# A nanobody on the helical face of a Rhizobacter isomerase

The surface in question is a helical face, lined with alanines and glycines, edged by arginines and a lysine, and ending in a short loop that carries a glutamate. It belongs to 5-carboxymethyl-2-hydroxymuconate isomerase from an unclassified Rhizobacter, and the binder covering it is a nanobody. Every structure and every outcome described here was computed by a structure prediction model; none was measured.

Target sequence: MPVERMMRAVHDAALASELFTVGDVKIRVLVHEHSLVGGINADFVHVFAYVLTGRSEAERKTLSAGIVRGLAALMPAVQAVSCDVREMDRATFSNRRNAGID

Starting nanobody sequence: EVQLQASGGGLVQAGGSLRLSCAASGSNFVTFIMAWYRQSPGKERELVAKSIIERLTYADSVKGRFTISNDAAKNTVDLQMNSLKPEDTAVYYCNALVWNADGLDFSLYDVWGQGTQVTVSS

Co-folded model of the target and the binder:
């Protein structure tokens, strides 16, 4: 798994979607030692993308499809590549800025 | 190497229509964004319409008159231009942002086609 290139591909797809400021894009990778796909020992990649509410379905689809296209191009031998976009509730989301630290 | 080929330009009377087509070709690439830009003499190149996956964006000057459509399976993007005005006279350029898997440095990069002239006479 080319983890550094995977993170770069996700980053570039997220910025090219025109939905985020650079500083709002945060990426980390967790690599598992063991995985099954359809009962067979094989690798797969799944991205959890969390975005604040307020983006349309089309905007969220742009993000997930762009991520999958980039990762699939990077790793053509990995057949199972997916991305799910989940919304975070703005009313309960906190960061340094809105919690009064910055 | 990814290449873009634009076609469909020409001379048309004001109020008329043209359809531009752009096809991407090459090996080991995936398109992310496909777009049309235009450039009139003495002016900077400007965005006309852009397709980011399924999200469409238009310049204000063409909204309601131009329609962009893409076909990801064929790696093509078309621009249907209706109700053309003399102000639409320009060289139209196809642009794509692509993933290229062939190089040592996997990246997302811009490709530009050669322009196609659109001339709208009054």
């Amino acid at each position: 798994m080319p983890v550094e290139r995977m993170m770069r591909a996700v980053h570039d797809a997220a910025l090219a979607s025109e939905l985020f400021t650079v500083g709002d894009v945060k990426i980390r990778v967790l690599v598992h030692e063991h995985s099954l796909v359809g009962g067979i020992n094989a690798d797969f990649v799944h991205v959890f993308a969390y975005v604040l509410t307020g983006r349309s379905e089309a905007e969220r689809k742009t993000l997930s499809a762009g991520i999958v296209r980039g990762l699939a191009a990077l790793m053509p031998a990995v057949q199972a590549v997916s991305c799910d976009v989940r919304e975070m509730d703005r009313a309960t989301f906190s960061n340094r800025r809105n919690a009064g630290i910055d | 190497e990814v290449q873009l080929q634009a076609s469909g330009g020409g001379l048309v009377q004001a109020g008329g229509s043209l359809r531009l087509s752009c096809a991407a070709s090459g090996s080991n690439f995936v398109t992310f964004i496909m777009a049309w830009y235009r450039q009139s003499p003495g002016k900077e190149r400007e965005l006309v319409a852009k397709s980011i996956i399924e999200r469409l964006t238009y310049a204000d000057s063409v909204k309601g008159r131009f329609t962009i459509s893409n076909d990801a399976a064929k790696n093509t993007v078309d621009l249907q231009m209706n109700s053309l005005k003399p102000e639409d006279t320009a060289v139209y350029y196809c642009n794509a942002l692509v993933w290229n898997a062939d190089g040592l440095d996997f990246s997302l990069y811009d490709v530009w086609g050669q322009g196609t002239q659109v001339t709208v006479s009054s």

Residues are numbered sequentially along each chain, not by an antibody scheme.

In the starting model, all three binder loops touch the target. From CDR1, Phe32 packs against target Ala13, Ala16 and Gly66, while Val30 and Thr31 meet Arg69. In CDR2, Lys50 and Arg55 form salt bridges with target Glu18, and Ile52 and Ile53 lie against Thr62 and its neighbors. CDR3 brings Trp99 over Ala9, Asp12, Ala13, Gly70 and Ala73, with Phe106 on Ala73 and Leu74 and Leu108 on Asp12.

Each round below tests one or two substitutions against the parent sequence, meaning the best design so far.

## 1. Thr31Val/Phe32Tyr

This CDR1 pair, Thr31Val/Phe32Tyr, is predicted to be helpful, and it becomes the parent sequence. Residue 31 keeps its backbone hydrogen bond to target Arg69 after the change. Tyr32 stays packed on Ala13, Ala16 and Gly66, and its side chain adds a hydrogen bond to the backbone of Ala13. Nearby, binder Ile33 gains contact with Ala16. A likely reason is that tyrosine keeps the aromatic ring and adds a polar group, but the two changes were not tested apart.

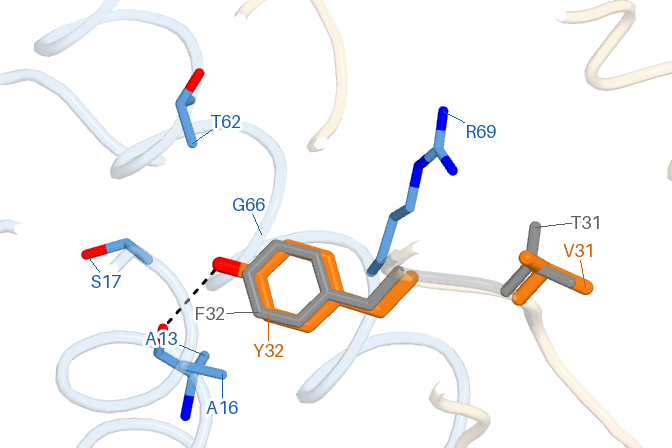
Close-up of Thr31Val/Phe32Tyr, with the old side chains in gray, the new ones in orange and target residues including Ala13, Ala16, Gly66 and Arg69 in blue. The close-ups each come from a single predicted structure, whose polar contacts are dashed; only those that persist from model to model count as bonds in the text.

## 2. Phe106Ile

In CDR3, Phe106Ile is predicted to be harmful, so the parent sequence stands. Phe106 packs on target Ala9, Ala73 and Leu74; Ile106 keeps only Leu74. Binder Trp99 picks up Arg69, which does not seem to compensate. Isoleucine is apolar too, but it is smaller and lacks the aromatic ring, which probably explains the lost coverage.

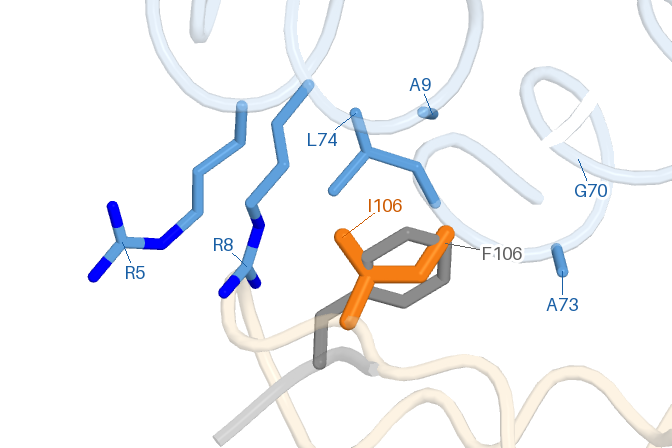
Close-up of Phe106Ile near target Ala9, Ala73 and Leu74.

## 3. Val30Glu

The substitution Val30Glu, at the start of the CDR1 contacts, is predicted to be harmful and is not carried forward. Glu30 still touches the same two target residues as valine did, Arg69 and Ala73. Tyr32 gains a hydrogen bond to the backbone of Ser17, while binder Glu54 loses its packing on Lys61. No salt bridge to Arg69 appears in the model, so the new charge may simply be a poor replacement for an apolar side chain beside Ala73.

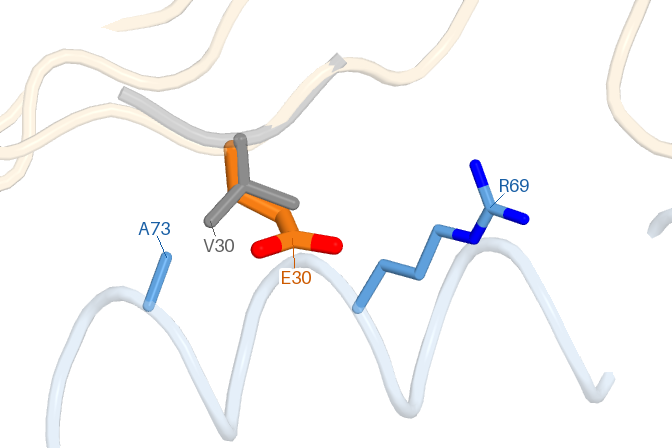
Close-up of Val30Glu beside target Arg69 and Ala73.

## 4. Arg55Tyr

For Arg55Tyr, in CDR2, the change is predicted to be harmful, and arginine stays. In the parent sequence the Arg55 side chain hydrogen-bonds to the backbone of target Ser17. Tyr55 packs on Ala58 instead, and that hydrogen bond is gone. Two neighbors also lose ground: Ile33 leaves Ala16 and Ile53 leaves Thr62. The likely cost is a polar link traded for packing against one small alanine.

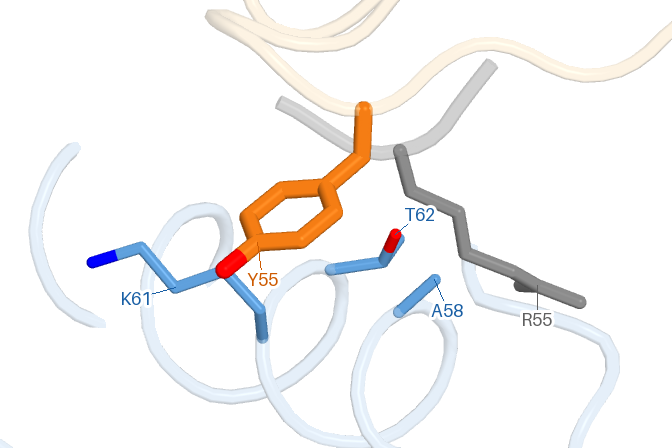
Close-up of Arg55Tyr, with the old binder laid onto the new pose, near target Ala58, Lys61 and Thr62.

## 5. Ile33Leu/Phe106Leu

Ile33Leu/Phe106Leu joins a CDR1 change to a CDR3 change. The pair is predicted to be harmful, and the parent sequence is unchanged. Ile33 packs on target Ala16, whereas Leu33 has no lasting contact. Leu106 holds on to Ala73 and Leu74 but gives up Ala9, and Trp99 loses Ala73. A new hydrogen bond from Tyr32 to the backbone of Ser17 does not offset this. As with isoleucine at 106, a smaller, non-aromatic side chain covers less, though the share owed to each substitution is unknown.

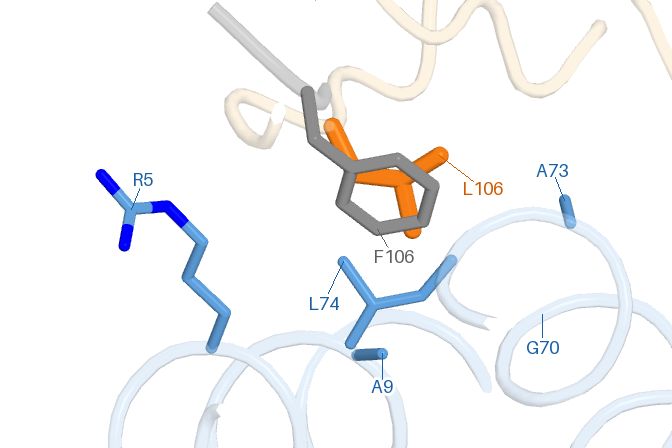
Close-up of Phe106Leu, one of the two substitutions, near target Ala9, Ala73 and Leu74.

## 6. Val31Glu/Ile53Gln

Together, Val31Glu in CDR1 and Ile53Gln in CDR2 are predicted to be severely harmful; neither is kept. In the parent sequence, Val31 makes a backbone hydrogen bond to target Arg69, and Ile53 packs on Thr62, Ala65 and Arg69. The model cannot place the variant on the target with any certainty, so there are no new contacts to compare. Swapping two apolar side chains for a charged one and a polar one is a plausible cause, but which matters more cannot be told.

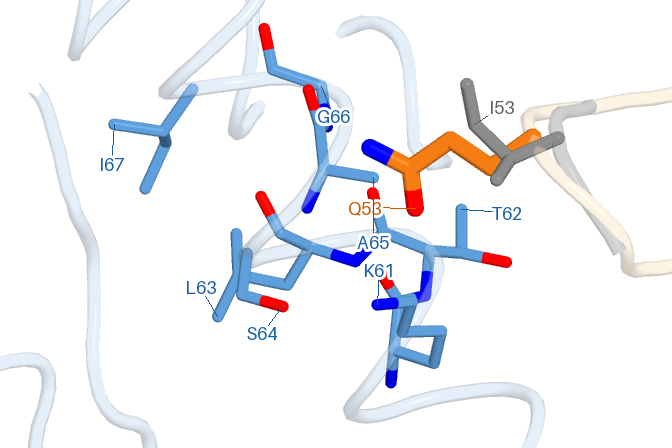
Close-up of Ile53Gln, with the variant laid onto the earlier design's pose, near target Thr62, Ala65 and Gly66.

## 7. Lys50Arg/Arg55Thr

Lys50Arg/Arg55Thr, both in CDR2, is predicted to be harmless: no real gain, no real loss, and the parent sequence stays. Arg50 preserves the salt bridge with target Glu18, as its positive charge would suggest. Thr55 gives up the hydrogen bond to the backbone of Ser17 but forms hydrogen bonds to Thr62, one of them from its own backbone. One polar link thus appears to stand in for another, which tyrosine at 55 did not manage.

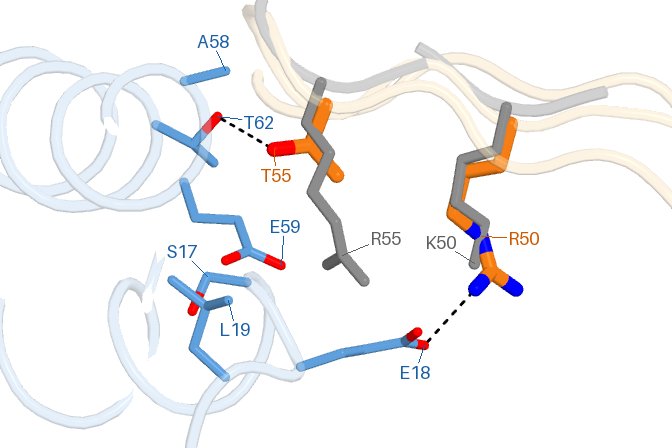
Close-up of Lys50Arg/Arg55Thr near target Ser17, Glu18 and Thr62.

## 8. Tyr32Asp

At the center of CDR1, Tyr32Asp is predicted to be severely harmful, and tyrosine remains. Tyr32 packs on target Ala13, Ala16 and Gly66 and hydrogen-bonds to the backbone of Ala13. With aspartate, the model finds no dependable placement for the binder. The probable reason is that a small, negatively charged side chain cannot replace an aromatic ring against this largely apolar patch.

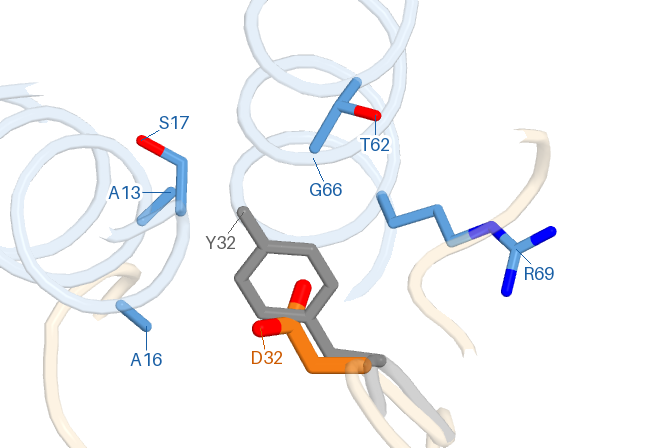
Close-up of Tyr32Asp, with the variant laid onto the earlier design's pose, near target Ala13, Ala16 and Gly66.

## 9. Thr57Lys

Thr57Lys, at the far end of CDR2, is predicted to be helpful and joins the parent sequence. Thr57 has no lasting contact with the target; Lys57 forms a salt bridge with Glu18, which Lys50 already engages. Around it, Glu54 gains a backbone hydrogen bond to Thr62, and Arg55 packs on Leu19 and Thr62. Opposite charges offer the simplest explanation: a second lysine finds a partner in the target's glutamate.

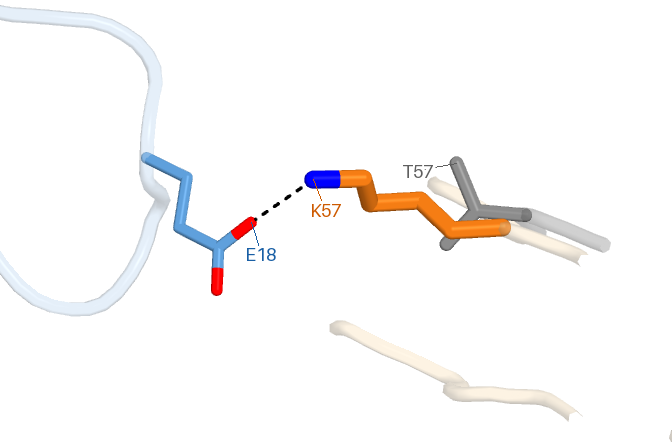
Close-up of Thr57Lys beside target Glu18.

## 10. Ala101Val

The CDR3 substitution Ala101Val is predicted to be harmful and is set aside. Residue 101 packs on target Ala73 before and after. The losses lie elsewhere: Val30 no longer packs on Arg69, and Glu54 drops its backbone hydrogen bond to Thr62. Valine's extra bulk may disturb the fit, although the contacts show this only indirectly.

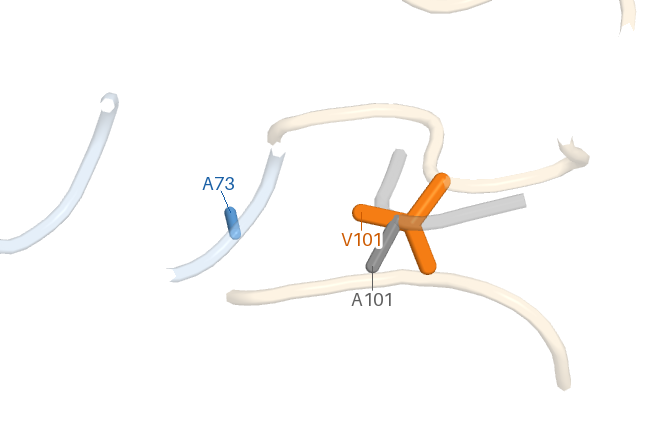
Close-up of Ala101Val beside target Ala73.

## 11. Asn100Arg

Next door in CDR3, Asn100Arg is predicted to be harmless, with the result about level, so asparagine is retained. Neither side chain has a lasting contact with the target. The one recorded difference is that Phe106 no longer packs on Ala9. A charge added where nothing on the target is in reach would be expected to matter little.

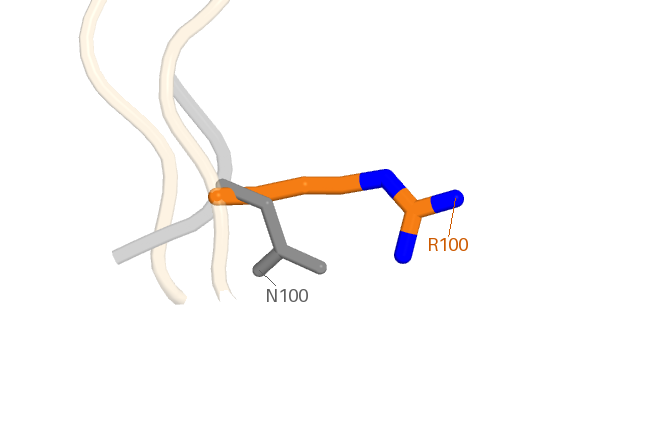
Close-up of Asn100Arg, where no target residue is close enough to be drawn.

## 12. Tyr32Asp/Lys50Tyr

Tyr32Asp/Lys50Tyr, spanning CDR1 and CDR2, is predicted to be severely harmful, and the parent sequence holds. There, Tyr32 packs on target Ala13, Ala16 and Gly66 and hydrogen-bonds to the backbones of Ala13 and Ser17, while Lys50 forms its salt bridge with Glu18. The variant again has no trustworthy pose. Tyr32Asp had the same effect alone in an earlier parent sequence, so it could account for the result. Tyrosine at 50 lacks the positive charge that pairs with Glu18, but its own effect stays hidden.

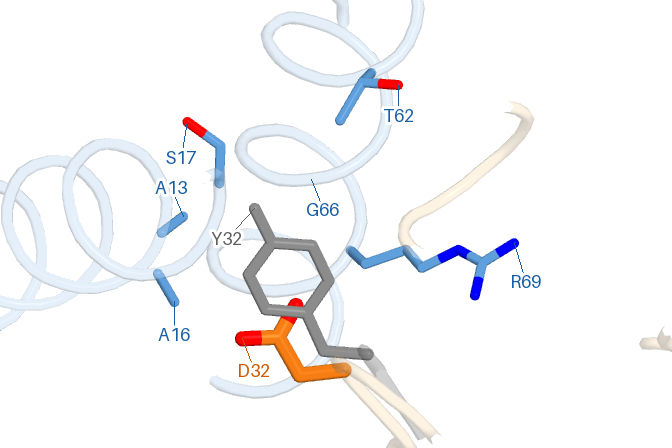
Close-up of Tyr32Asp, one of the two substitutions, with the variant laid onto the earlier design's pose, near target Ala13, Ala16 and Gly66.

## 13. Leu104Pro

Leu104Pro, in CDR3, is predicted to be harmful, and leucine stays. Leu104 only grazes target Arg5, whereas Pro104 makes a backbone hydrogen bond to it. Meanwhile Glu54 loses its backbone hydrogen bond to Thr62. One bond gained and one lost do not clearly explain the outcome.

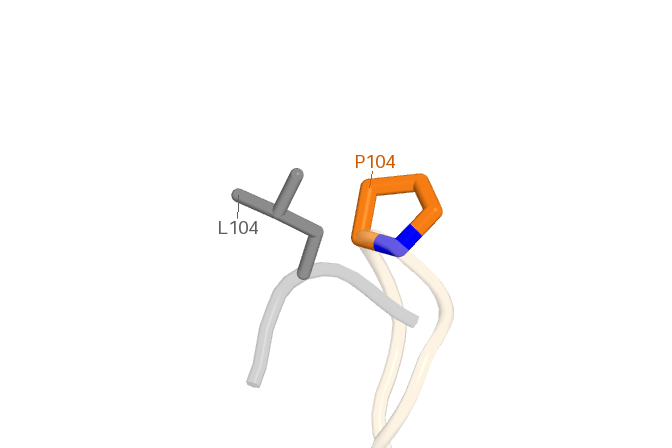
Close-up of Leu104Pro, where no target residue is close enough to be drawn.

## 14. Ile52Tyr/Ile53Tyr

Placing two tyrosines side by side in CDR2, Ile52Tyr/Ile53Tyr is predicted to be harmful; both isoleucines remain. Tyr52 still packs on target Ser17, Glu18 and Thr62 and gains a hydrogen bond to Glu18, but the backbone hydrogen bond to Thr62 disappears. Tyr53 trades Thr62 and Arg69 for Lys61, keeping Ala65. Glu54 and Arg55 also lose contacts with Thr62, and Arg55 leaves Leu19. The larger side chains may crowd this stretch, though the pair cannot be separated.

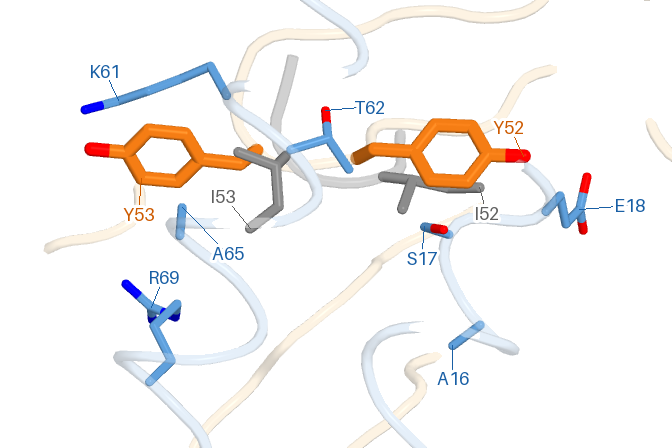
Close-up of Ile52Tyr/Ile53Tyr near target Glu18, Lys61, Thr62 and Ala65.

## 15. Val31Ala/Ile33Leu

Both in CDR1, Val31Ala/Ile33Leu is predicted to be harmful and goes no further. Ala31 keeps the backbone hydrogen bond to target Arg69. Leu33 loses the packing on Ala16 that Ile33 provides, just as in its earlier pairing. CDR2 suffers as well: Ile52 loses Ser17 and its backbone hydrogen bond to Thr62, and Glu54 leaves Lys61. Leucine's different shape is a possible cause, but neither substitution is isolated.

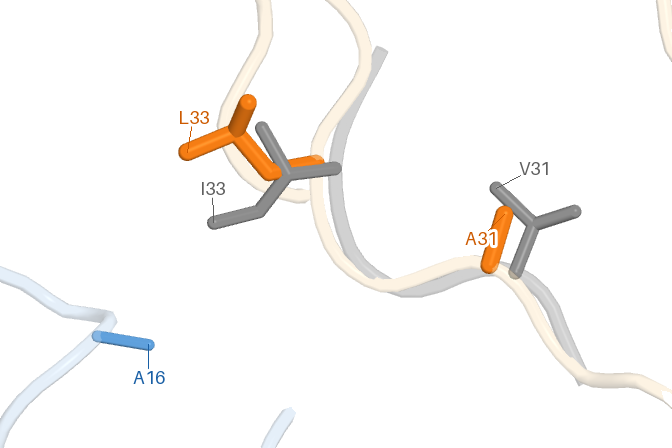
Close-up of Val31Ala/Ile33Leu near target Ala16.

## 16. Ser107Gly

Ser107Gly, late in CDR3, is predicted to be strongly helpful and enters the parent sequence. Ser107 has no lasting target contact, and Gly107 merely brushes Asp12. The changes around it are larger. Trp99 gains a hydrogen bond to Asp12, Leu97 packs on Ala16, and Tyr32 exchanges its hydrogen bond to the backbone of Ala13 for one to Gly66. In return, Val30 leaves Ala73 and Val31 loses its backbone hydrogen bond to Arg69. Glycine, having no side chain, may give the loop room to settle differently, but the contacts only partly explain so large a gain.

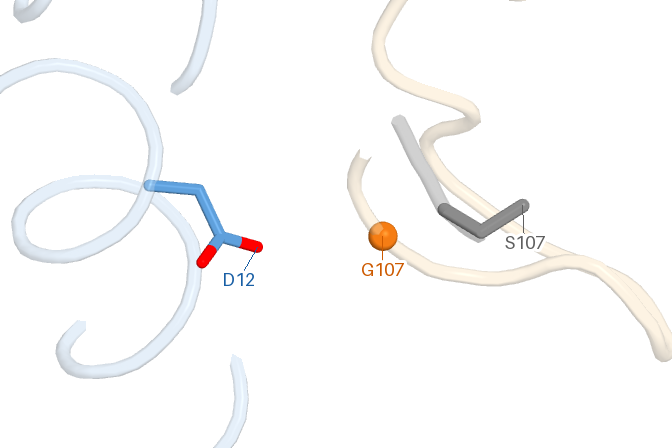
Close-up of Ser107Gly near target Asp12.

## 17. Phe106Asn/Leu108Phe

Phe106Asn/Leu108Phe, flanking the new glycine, is predicted to be harmful, and the parent sequence is kept. Phe106 now packs on target Arg5 and Arg8; Asn106 holds neither. Phe108 keeps Asp12 and adds Ala16, while Leu97 loses Ala16. Arg55 gains a backbone hydrogen bond to Thr62. The small polar asparagine probably cannot do the work of an aromatic ring, though the pair was tested only together.

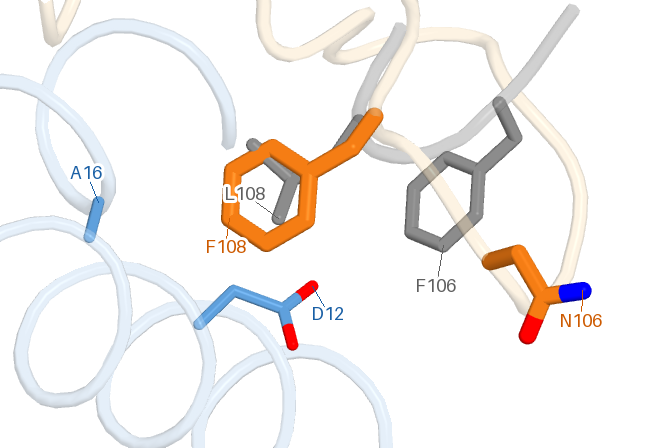
Close-up of Phe106Asn/Leu108Phe, with the old binder laid onto the new pose, near target Asp12 and Ala16.

## 18. Leu104Pro

Leu104Pro returns, now alongside Gly107, and is predicted to be harmless, about level with the parent sequence, which is retained. Neither Leu104 nor Pro104 has a lasting contact with the target. The same substitution was harmful before, so its effect seems to depend on the surrounding sequence; the contacts do not say how.

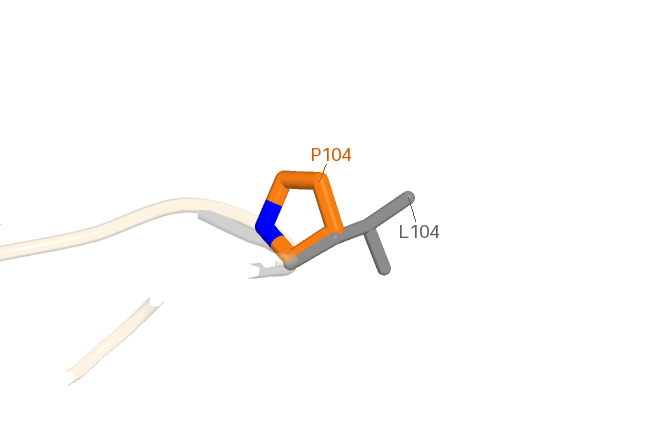
Close-up of Leu104Pro, where no target residue is close enough to be drawn.

## The best design and what this target wants

The best design is the parent sequence from round 16, carrying Thr31Val, Phe32Tyr, Thr57Lys and Ser107Gly. Its predicted binding is far better than that of the start, and its modelled interface is confident.

Final nanobody sequence: EVQLQASGGGLVQAGGSLRLSCAASGSNFVVYIMAWYRQSPGKERELVAKSIIERLKYADSVKGRFTISNDAAKNTVDLQMNSLKPEDTAVYYCNALVWNADGLDFGLYDVWGQGTQVTVSS

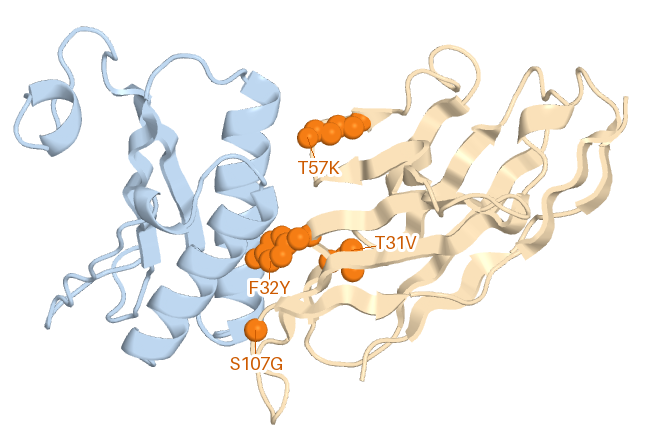
The whole final complex, with the target in pale blue, the binder in pale orange and the side chains that differ from the start as orange spheres.

For the alanine and glycine patch around target Ala13, Ala16 and Gly66, the predictions favor an aromatic side chain at binder position 32, with tyrosine adding a hydrogen bond to the target backbone. Aspartate there is the change to avoid most clearly.

Target Glu18 favors positive charge. Lys57 is supported by a round of its own; at 50, lysine and arginine both keep the salt bridge. Position 55 appears to need a polar link, which arginine and threonine supply and tyrosine does not, although threonine was tested only beside Lys50Arg.

Along target Thr62 and Ala65, isoleucines at 52 and 53 are the safer choice, since the paired changes to tyrosine, and glutamine at 53 beside Val31Glu, are predicted to be harmful. Ile33 also looks worth keeping, with the same caution about pairs.

In CDR3, the predictions favor phenylalanine at 106: isoleucine alone is harmful, and leucine and asparagine fare no better in pairs. Trp99, never varied, covers Ala9, Asp12 and Gly70 and is best left alone. Small residues suit 101 and 107, alanine at the first and glycine at the second. Position 100 tolerates change but offers little, and 104 depends on its surroundings.